Our target was the dTDP-4-amino-4,6-dideoxyglucose formyltransferase of Mycobacterium bovis: MTILILTDNVHAHALAVDLQARHGDMDVYQSPIGQLPGVPRCDVAERVAEIVERYDLVLSFHCKQRFPAALIDGVRCVNVHPGFNPYNRGWFPQVFSIIDGQKVGVTIHEIDDQLDHGPIIAQRECAIESWDSSGSVYARLMDIERELVLEHFDAIRDGSYTAKSPATEGNLNLKKDFEQLRRLDLNERGTFGHFLNRLRALTHDDFRNAWFVDASGRKVFVRVVLEPEKPAEA

Our starting binder was a nanobody of 118 residues: ELQLVESGGGLVQAGGSLTVSCAASGRLSDAINAGWSRQAPGKERELVAVIVISGIPLYADTVKGRFTISRDNAKNTLYLQMNSLKPEDTAMYYCAARSLSEPFETYWGQGTQVTVSG

Predicted structure:
Amino acid sequence: MTILILTDNVHAHALAVDLQARHGDMDVYQSPIGQLPGVPRCDVAERVAEIVERYDLVLSFHCKQRFPAALIDGVRCVNVHPGFNPYNRGWFPQVFSIIDGQKVGVTIHEIDDQLDHGPIIAQRECAIESWDSSGSVYARLMDIERELVLEHFDAIRDGSYTAKSPATEGNLNLKKDFEQLRRLDLNERGTFGHFLNRLRALTHDDFRNAWFVDASGRKVFVRVVLEPEKPAEA
Amino acid sequence: ELQLVESGGGLVQAGGSLTVSCAASGRLSDAINAGWSRQAPGKERELVAVIVISGIPLYADTVKGRFTISRDNAKNTLYLQMNSLKPEDTAMYYCAARSLSEPFETYWGQGTQVTVSG
């Protein structure tokens, strides 16, 4: 069993290296557009024939490169995705789930020709608390991802799992849908809860996601800090 | 278990053409991929061509434009048409197919010798 792992994410790469150390017989690469220092690159669009011949399984751990049809049709491909398919498939699932209340979590699934769409191997839900931001949910999603992958790895490797397609198509969010959230309209009306959900969904570490234009035409970036009341004990 | 039997190898002059065939004991259309690899004396086995389950052909750079892989599902047979043959194409040519289901094994033929003289 020879496995190719493709990842462009620092957390997912750490998991991939741990898997490689435990199980051996794996190659770990980033895509051509990845920014991981010292990690070798693999352009799957240029190496399809070699990959199909050499590997029994291709794992996508947050790979930014789309897999071409010849790859998907020529070797078993499995994706690990920080969303709860079919809810809020695509870009930044935790952002949209904080806003709309749909489930978020980690999904391990077979790759088909649609984004985050293929038959589901395993899932685990991540609870969203009223003080969560995109950043805090994402941090827990990475922990859940590691646990779920390690728990199911033997079945994923051997293909001894049963994958099931979702009952519904759910919904899909694209990069443009996220970009449309970033601009805050100062004249928008709504509940305070609606605005808090919008702002905390757009708050992710030091990223300057949310912004508005003030009366003088200046762009102003917005992040929020939400802190639950601490209990008397730690 | 899938059994694969190659045929059609032989001696051919440089610049000539040859077709090798691979007869399968099961349905080739059910393999996730099927193809040809070759091994020259003292060298490692290398991929020549492969067809994925959807029928898309893929070729090694060294044979693009000269070799054509095809699959006949009715006859359950894989073909490699080799044109413009060169002495460096001299090798044992192996047919291979990978199972779509557990145990996900690759099945290999015994090979057919192709020798290009001149």

Numbering ran sequentially along each chain, without an antibody scheme. Everything said here about binding, structures and outcomes alike, came from computation rather than measurement.

The site combined helices and loops. The nanobody's CDR1 lay against target G74 and V75, while CDR2 gripped target D73 and, with framework L47, covered the nonpolar target residues V48, A49, V52 and A70. CDR3 reached target E53, D56, R76, D158 and G159. Each trial modified the best design so far, the incumbent.

## Trial 1: S54R + E102L

Binder S54, in CDR2, hydrogen-bonded to target D73, while E102, in CDR3, only grazed target D158, G159 and S160. With S54R + E102L, the variant was predicted to underperform the incumbent by a wide margin, and it was dropped.

No reliable pose emerged. Bulky arginine may have disrupted the close fit of serine against target D73, but the two substitutions were never separated.

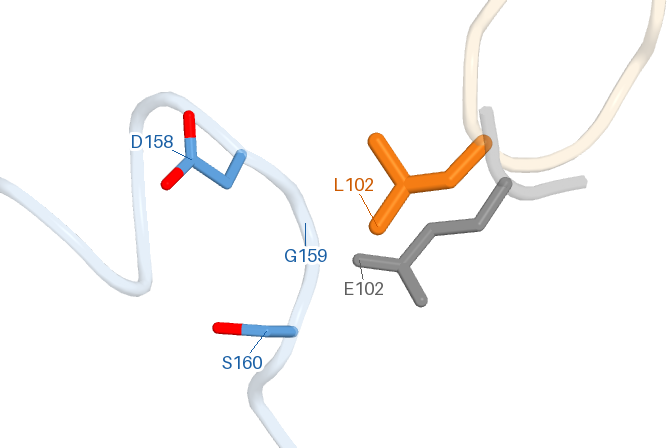
E102L is shown with target D158, G159 and S160, with the old side chain gray, the new one orange and target residues blue. Here and below, any dashes link polar atoms that lie close in one sampled model; the text goes by what most predictions agree on, which may be fewer bonds.

## Trial 2: V50L + R98W

Binder V50, in CDR2, rested on target V52. R98, in CDR3, formed a salt bridge with target D56 and a hydrogen bond to the backbone of target E53. For V50L + R98W, predicted binding deteriorated sharply, and the starting design stayed.

The variant could not be placed with confidence. Tryptophan removed a positive charge and leucine added bulk, and either could have been responsible.

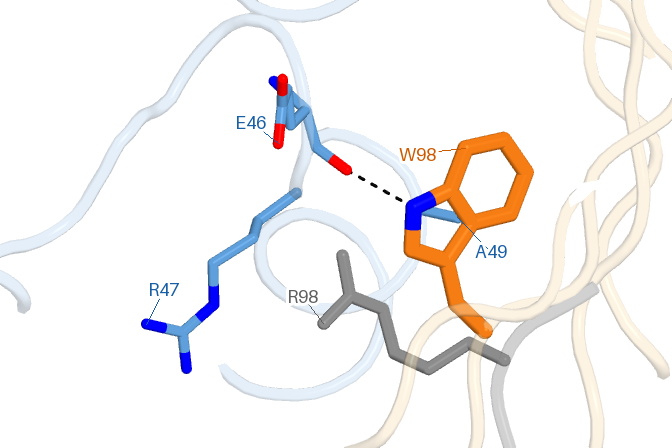
R98W is shown with target E46, R47 and A49, the old binder overlaid on the new pose.

## Trial 3: I32L + E102S

Binder I32, in CDR1, lay against target G74 and V75, and E102 still skimmed the target around D158. Introducing I32L + E102S raised predicted binding slightly, making this the incumbent.

L32 kept the same partners, and S102 hydrogen-bonded to the backbone of target D158. Binder L47 gained a backbone hydrogen bond to target E53, while V50 lost touch with target V52. The new bonds may have helped, though neither substitution could be credited alone.

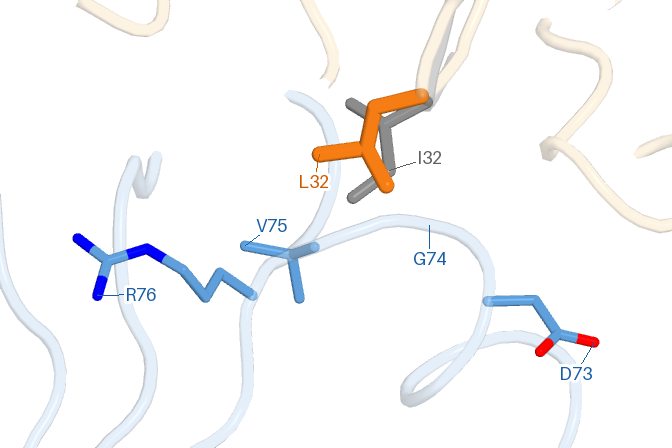
I32L is shown with target D73, G74, V75 and R76.

## Trial 4: R98Y

Binder R98 now bonded to the backbone of target Y55 while pairing with D56. According to the prediction, R98Y greatly impaired recognition of the target, so arginine stayed.

There was no trustworthy pose to inspect. This time position 98 had changed alone, suggesting that a neutral aromatic ring could not replace a flexible cation beside the target's aspartate.

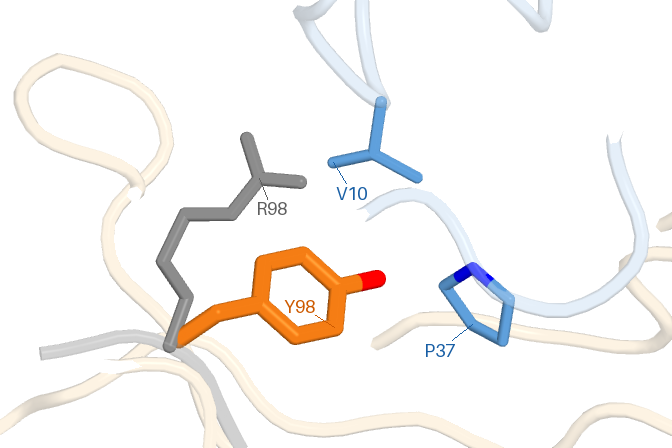
R98Y is shown with target V10 and P37, the old binder overlaid on the new pose.

## Trial 5: R98K + F104G

Binder R98 held target Y55 and D56, and F104, also in CDR3, leaned on target R76, D158 and G159. As modelled, R98K + F104G seemed to bind about as strongly as the incumbent, which was retained.

K98 preserved both of arginine's interactions, whereas G104 merely brushed target M1 and D56. Binder V50 regained target V52, and L47 lost its backbone bond. Either both substitutions mattered little, or their effects cancelled.

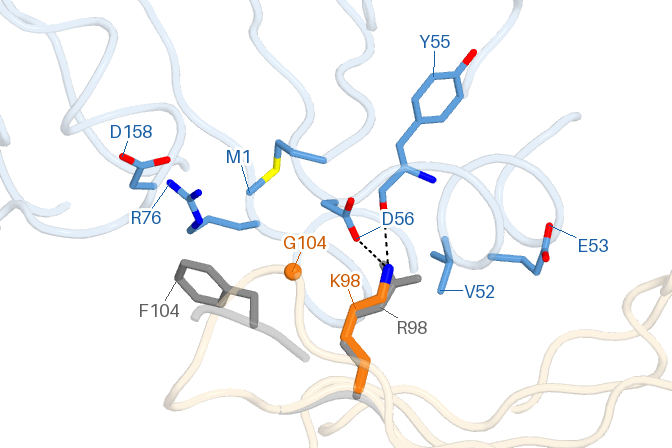
R98K + F104G is shown with target M1, V52, E53, Y55, D56, R76 and D158.

## Trial 6: N33L

Binder N33, in CDR1, hydrogen-bonded to the backbone of target G74. In the computed standing, N33L fell far below the incumbent and was discarded.

No dependable pose was found. Leucine, though similar in size to asparagine, had no side-chain amide to offer the target backbone, which probably explained the loss.

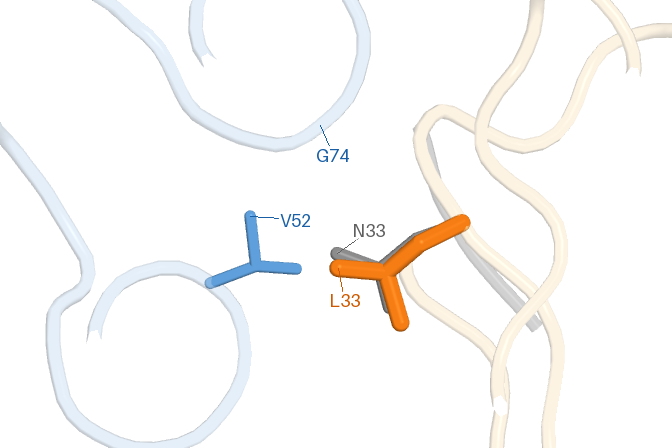
N33L is shown with target V52 and G74.

## Trial 7: F104A

The ring of binder F104 covered target R76, D158 and G159. For F104A, predicted binding persisted essentially unchanged, and the incumbent remained.

Alanine made only glancing contact with target M1 and D56, and binder L47 lost its backbone bond to target E53. For all its contacts, the ring was apparently dispensable.

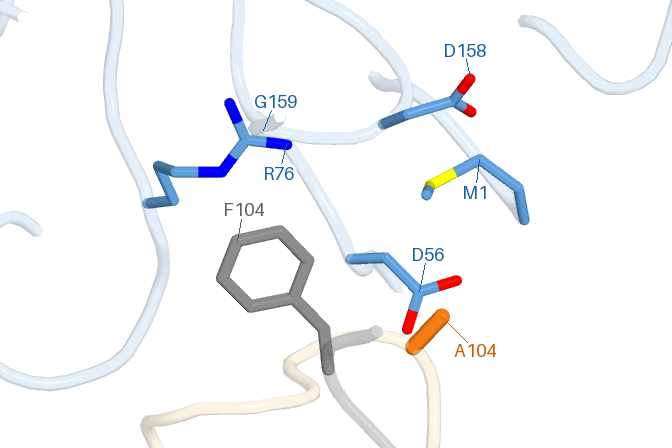
F104A is shown with target M1, D56, R76, D158 and G159.

## Trial 8: R98K

Binder R98 still engaged target D56 and the backbone of Y55. Introducing R98K alone raised predicted binding, and lysine was carried forward.

K98 kept the salt bridge but lacked the backbone bond, so the contacts did not explain the gain. Perhaps the smaller charged group fitted more easily. In hindsight, F104G may have offset this benefit in trial 5.

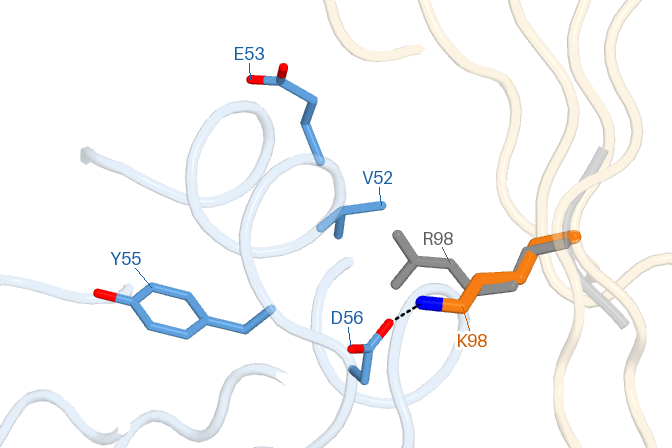
R98K is shown with target V52, E53, Y55 and D56.

## Trial 9: S101R

Binder S101, in CDR3, had no lasting contact with the target. Per the model, S101R probably left recognition intact, and it was not adopted.

Arginine found no steady partner either. Adding positive charge evidently did little in itself, even against a site with several acidic residues.

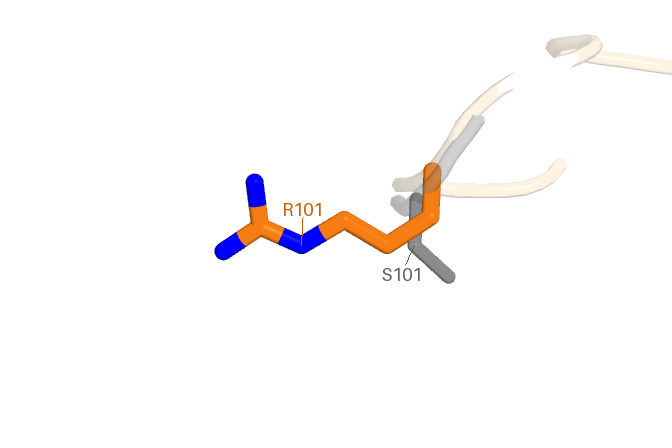
S101R is shown, with no target residue near enough to draw.

## Trial 10: L32I

Binder L32 sat against target G74 and V75, and L32I restored the starting residue. In the prediction, this variant seemed to bind slightly more strongly than the incumbent, and it took over.

Isoleucine touched the same pair, while neighbouring N33 gained a hydrogen bond to the backbone of target V52. Isoleucine's branching may have positioned the loop more favorably. This hinted that E102S had supplied the gain in trial 3, although the background had since changed.

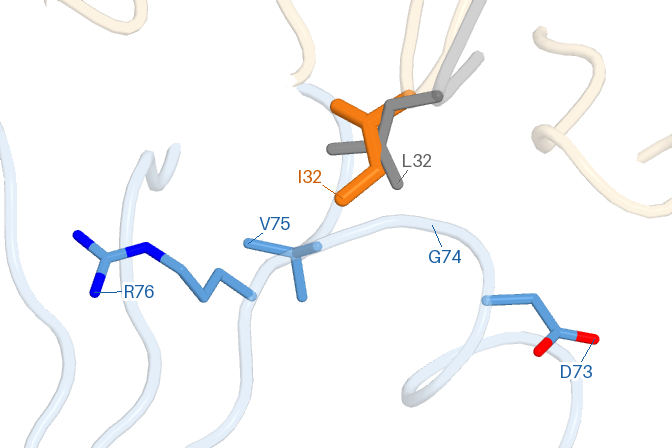
L32I is shown with target D73, G74, V75 and R76.

## Trial 11: I32Y + I56M

Binder I32 contacted target G74 and V75, and I56, in CDR2, rested on target A70. The I32Y + I56M variant was predicted to underperform the incumbent severely and was set aside.

Y32 kept both partners and added target R76, and binder K98 gained a bond to the backbone of target V52. However, M56 scarcely reached target A70, and binder V50 lost its packing on target V52. Loosening the nonpolar patch plausibly outweighed the added contacts, though either substitution could have caused it.

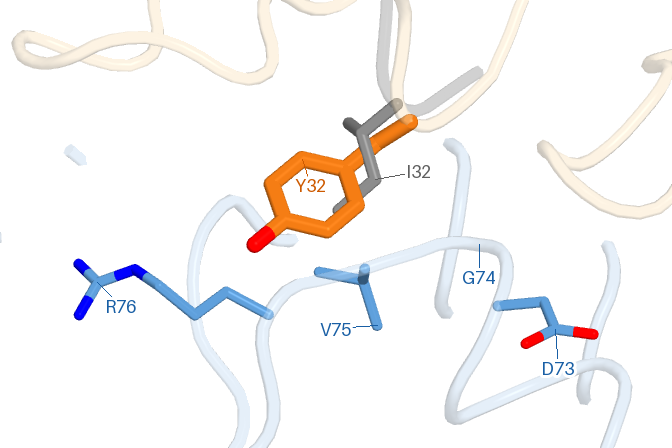
I32Y is shown with target D73, G74, V75 and R76.

## Trial 12: F104G + T106K

Binder F104 now lay against target M1, R76, D158 and G159, while T106, further along CDR3, had no steady partner. For F104G + T106K, predicted binding improved, and both substitutions were kept.

G104 only brushed target M1 and D56, but K106 formed a salt bridge with target E53, and K98 gained a bond to the backbone of target V52. The new charge pair was the likeliest explanation, although T106K was never tried alone and glycine may have helped the loop adjust.

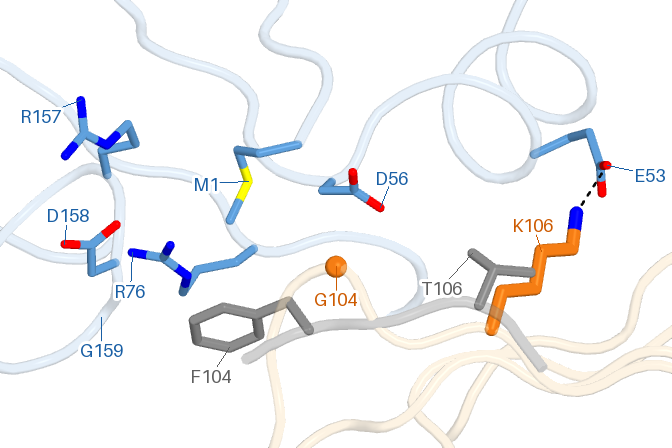
F104G + T106K is shown with target M1, E53, D56, R76, R157, D158 and G159.

## Trial 13: S102R

By now, binder S102 had no persistent contact with the target. Introducing S102R raised predicted binding slightly, giving a new incumbent.

R102 made no steady contact either, so no direct interaction accounted for the result. Longer-range attraction to the acidic site was one possibility.

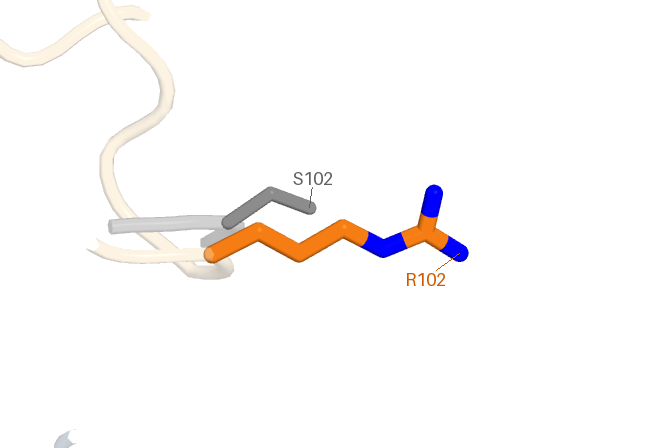
S102R is shown, with no target residue near enough to draw.

## Trial 14: K98R + G104F

Binder K98 paired with target D56 and bonded to the backbones of target V52, E53 and Y55, while G104 grazed target M1 and D56. Per the model, K98R + G104F probably left recognition about the same, so the incumbent stood.

R98 kept the salt bridge and pressed against target D56 but lost the backbone bonds. F104 again covered target R76, D158 and G159, while R102 bonded to the backbone of target D158 and touched G159 and S160. Binder I56 lost contact with target A69. Gains and losses may have balanced, as with the opposite exchange in trial 5.

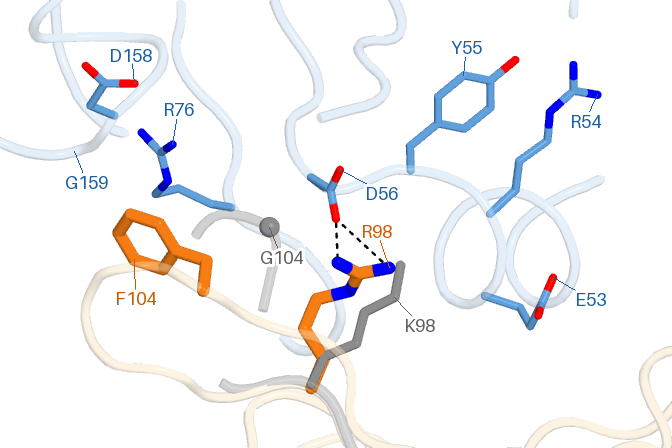
K98R + G104F is shown with target E53, R54, Y55, D56, R76, D158 and G159.

## What the predictions favored

The best design came from trial 13. It differed from the start by R98K + E102R + F104G + T106K and was predicted to bind far better: ELQLVESGGGLVQAGGSLTVSCAASGRLSDAINAGWSRQAPGKERELVAVIVISGIPLYADTVKGRFTISRDNAKNTLYLQMNSLKPEDTAMYYCAAKSLSRPGEKYWGQGTQVTVSG

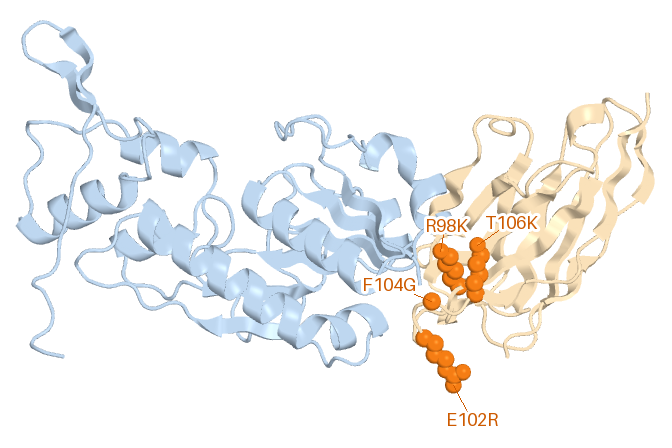
The final complex is shown with the target pale blue, the binder pale orange and side chains that differ from the start as orange spheres.

So what did this target want? First, the predictions favored positive charges placed directly against its acids: binder K98 at target D56, and K106 at target E53. At binder position 98, lysine did better than arginine when exchanged alone, and both variants with an aromatic residue fared far worse.

Second, they favored keeping small hydrogen-bonding side chains, with binder N33 reaching the backbone of target V52 and G74, and S54 meeting target D73 beside a backbone bond from I53. Third, they favored aliphatic packing, with binder I32 on target G74 and V75, and binder L47, V50, I56 and L58 over the nonpolar patch.

Binder positions 101, 102 and 104 were more permissive, with a slight preference for arginine over serine at 102 and no need for a ring at 104. The predictions argued against giving up the amide at 33 or the charge at 98 and, less certainly because those substitutions came in pairs, against adding bulk at 32 or 54 or disturbing the packing at 50 and 56.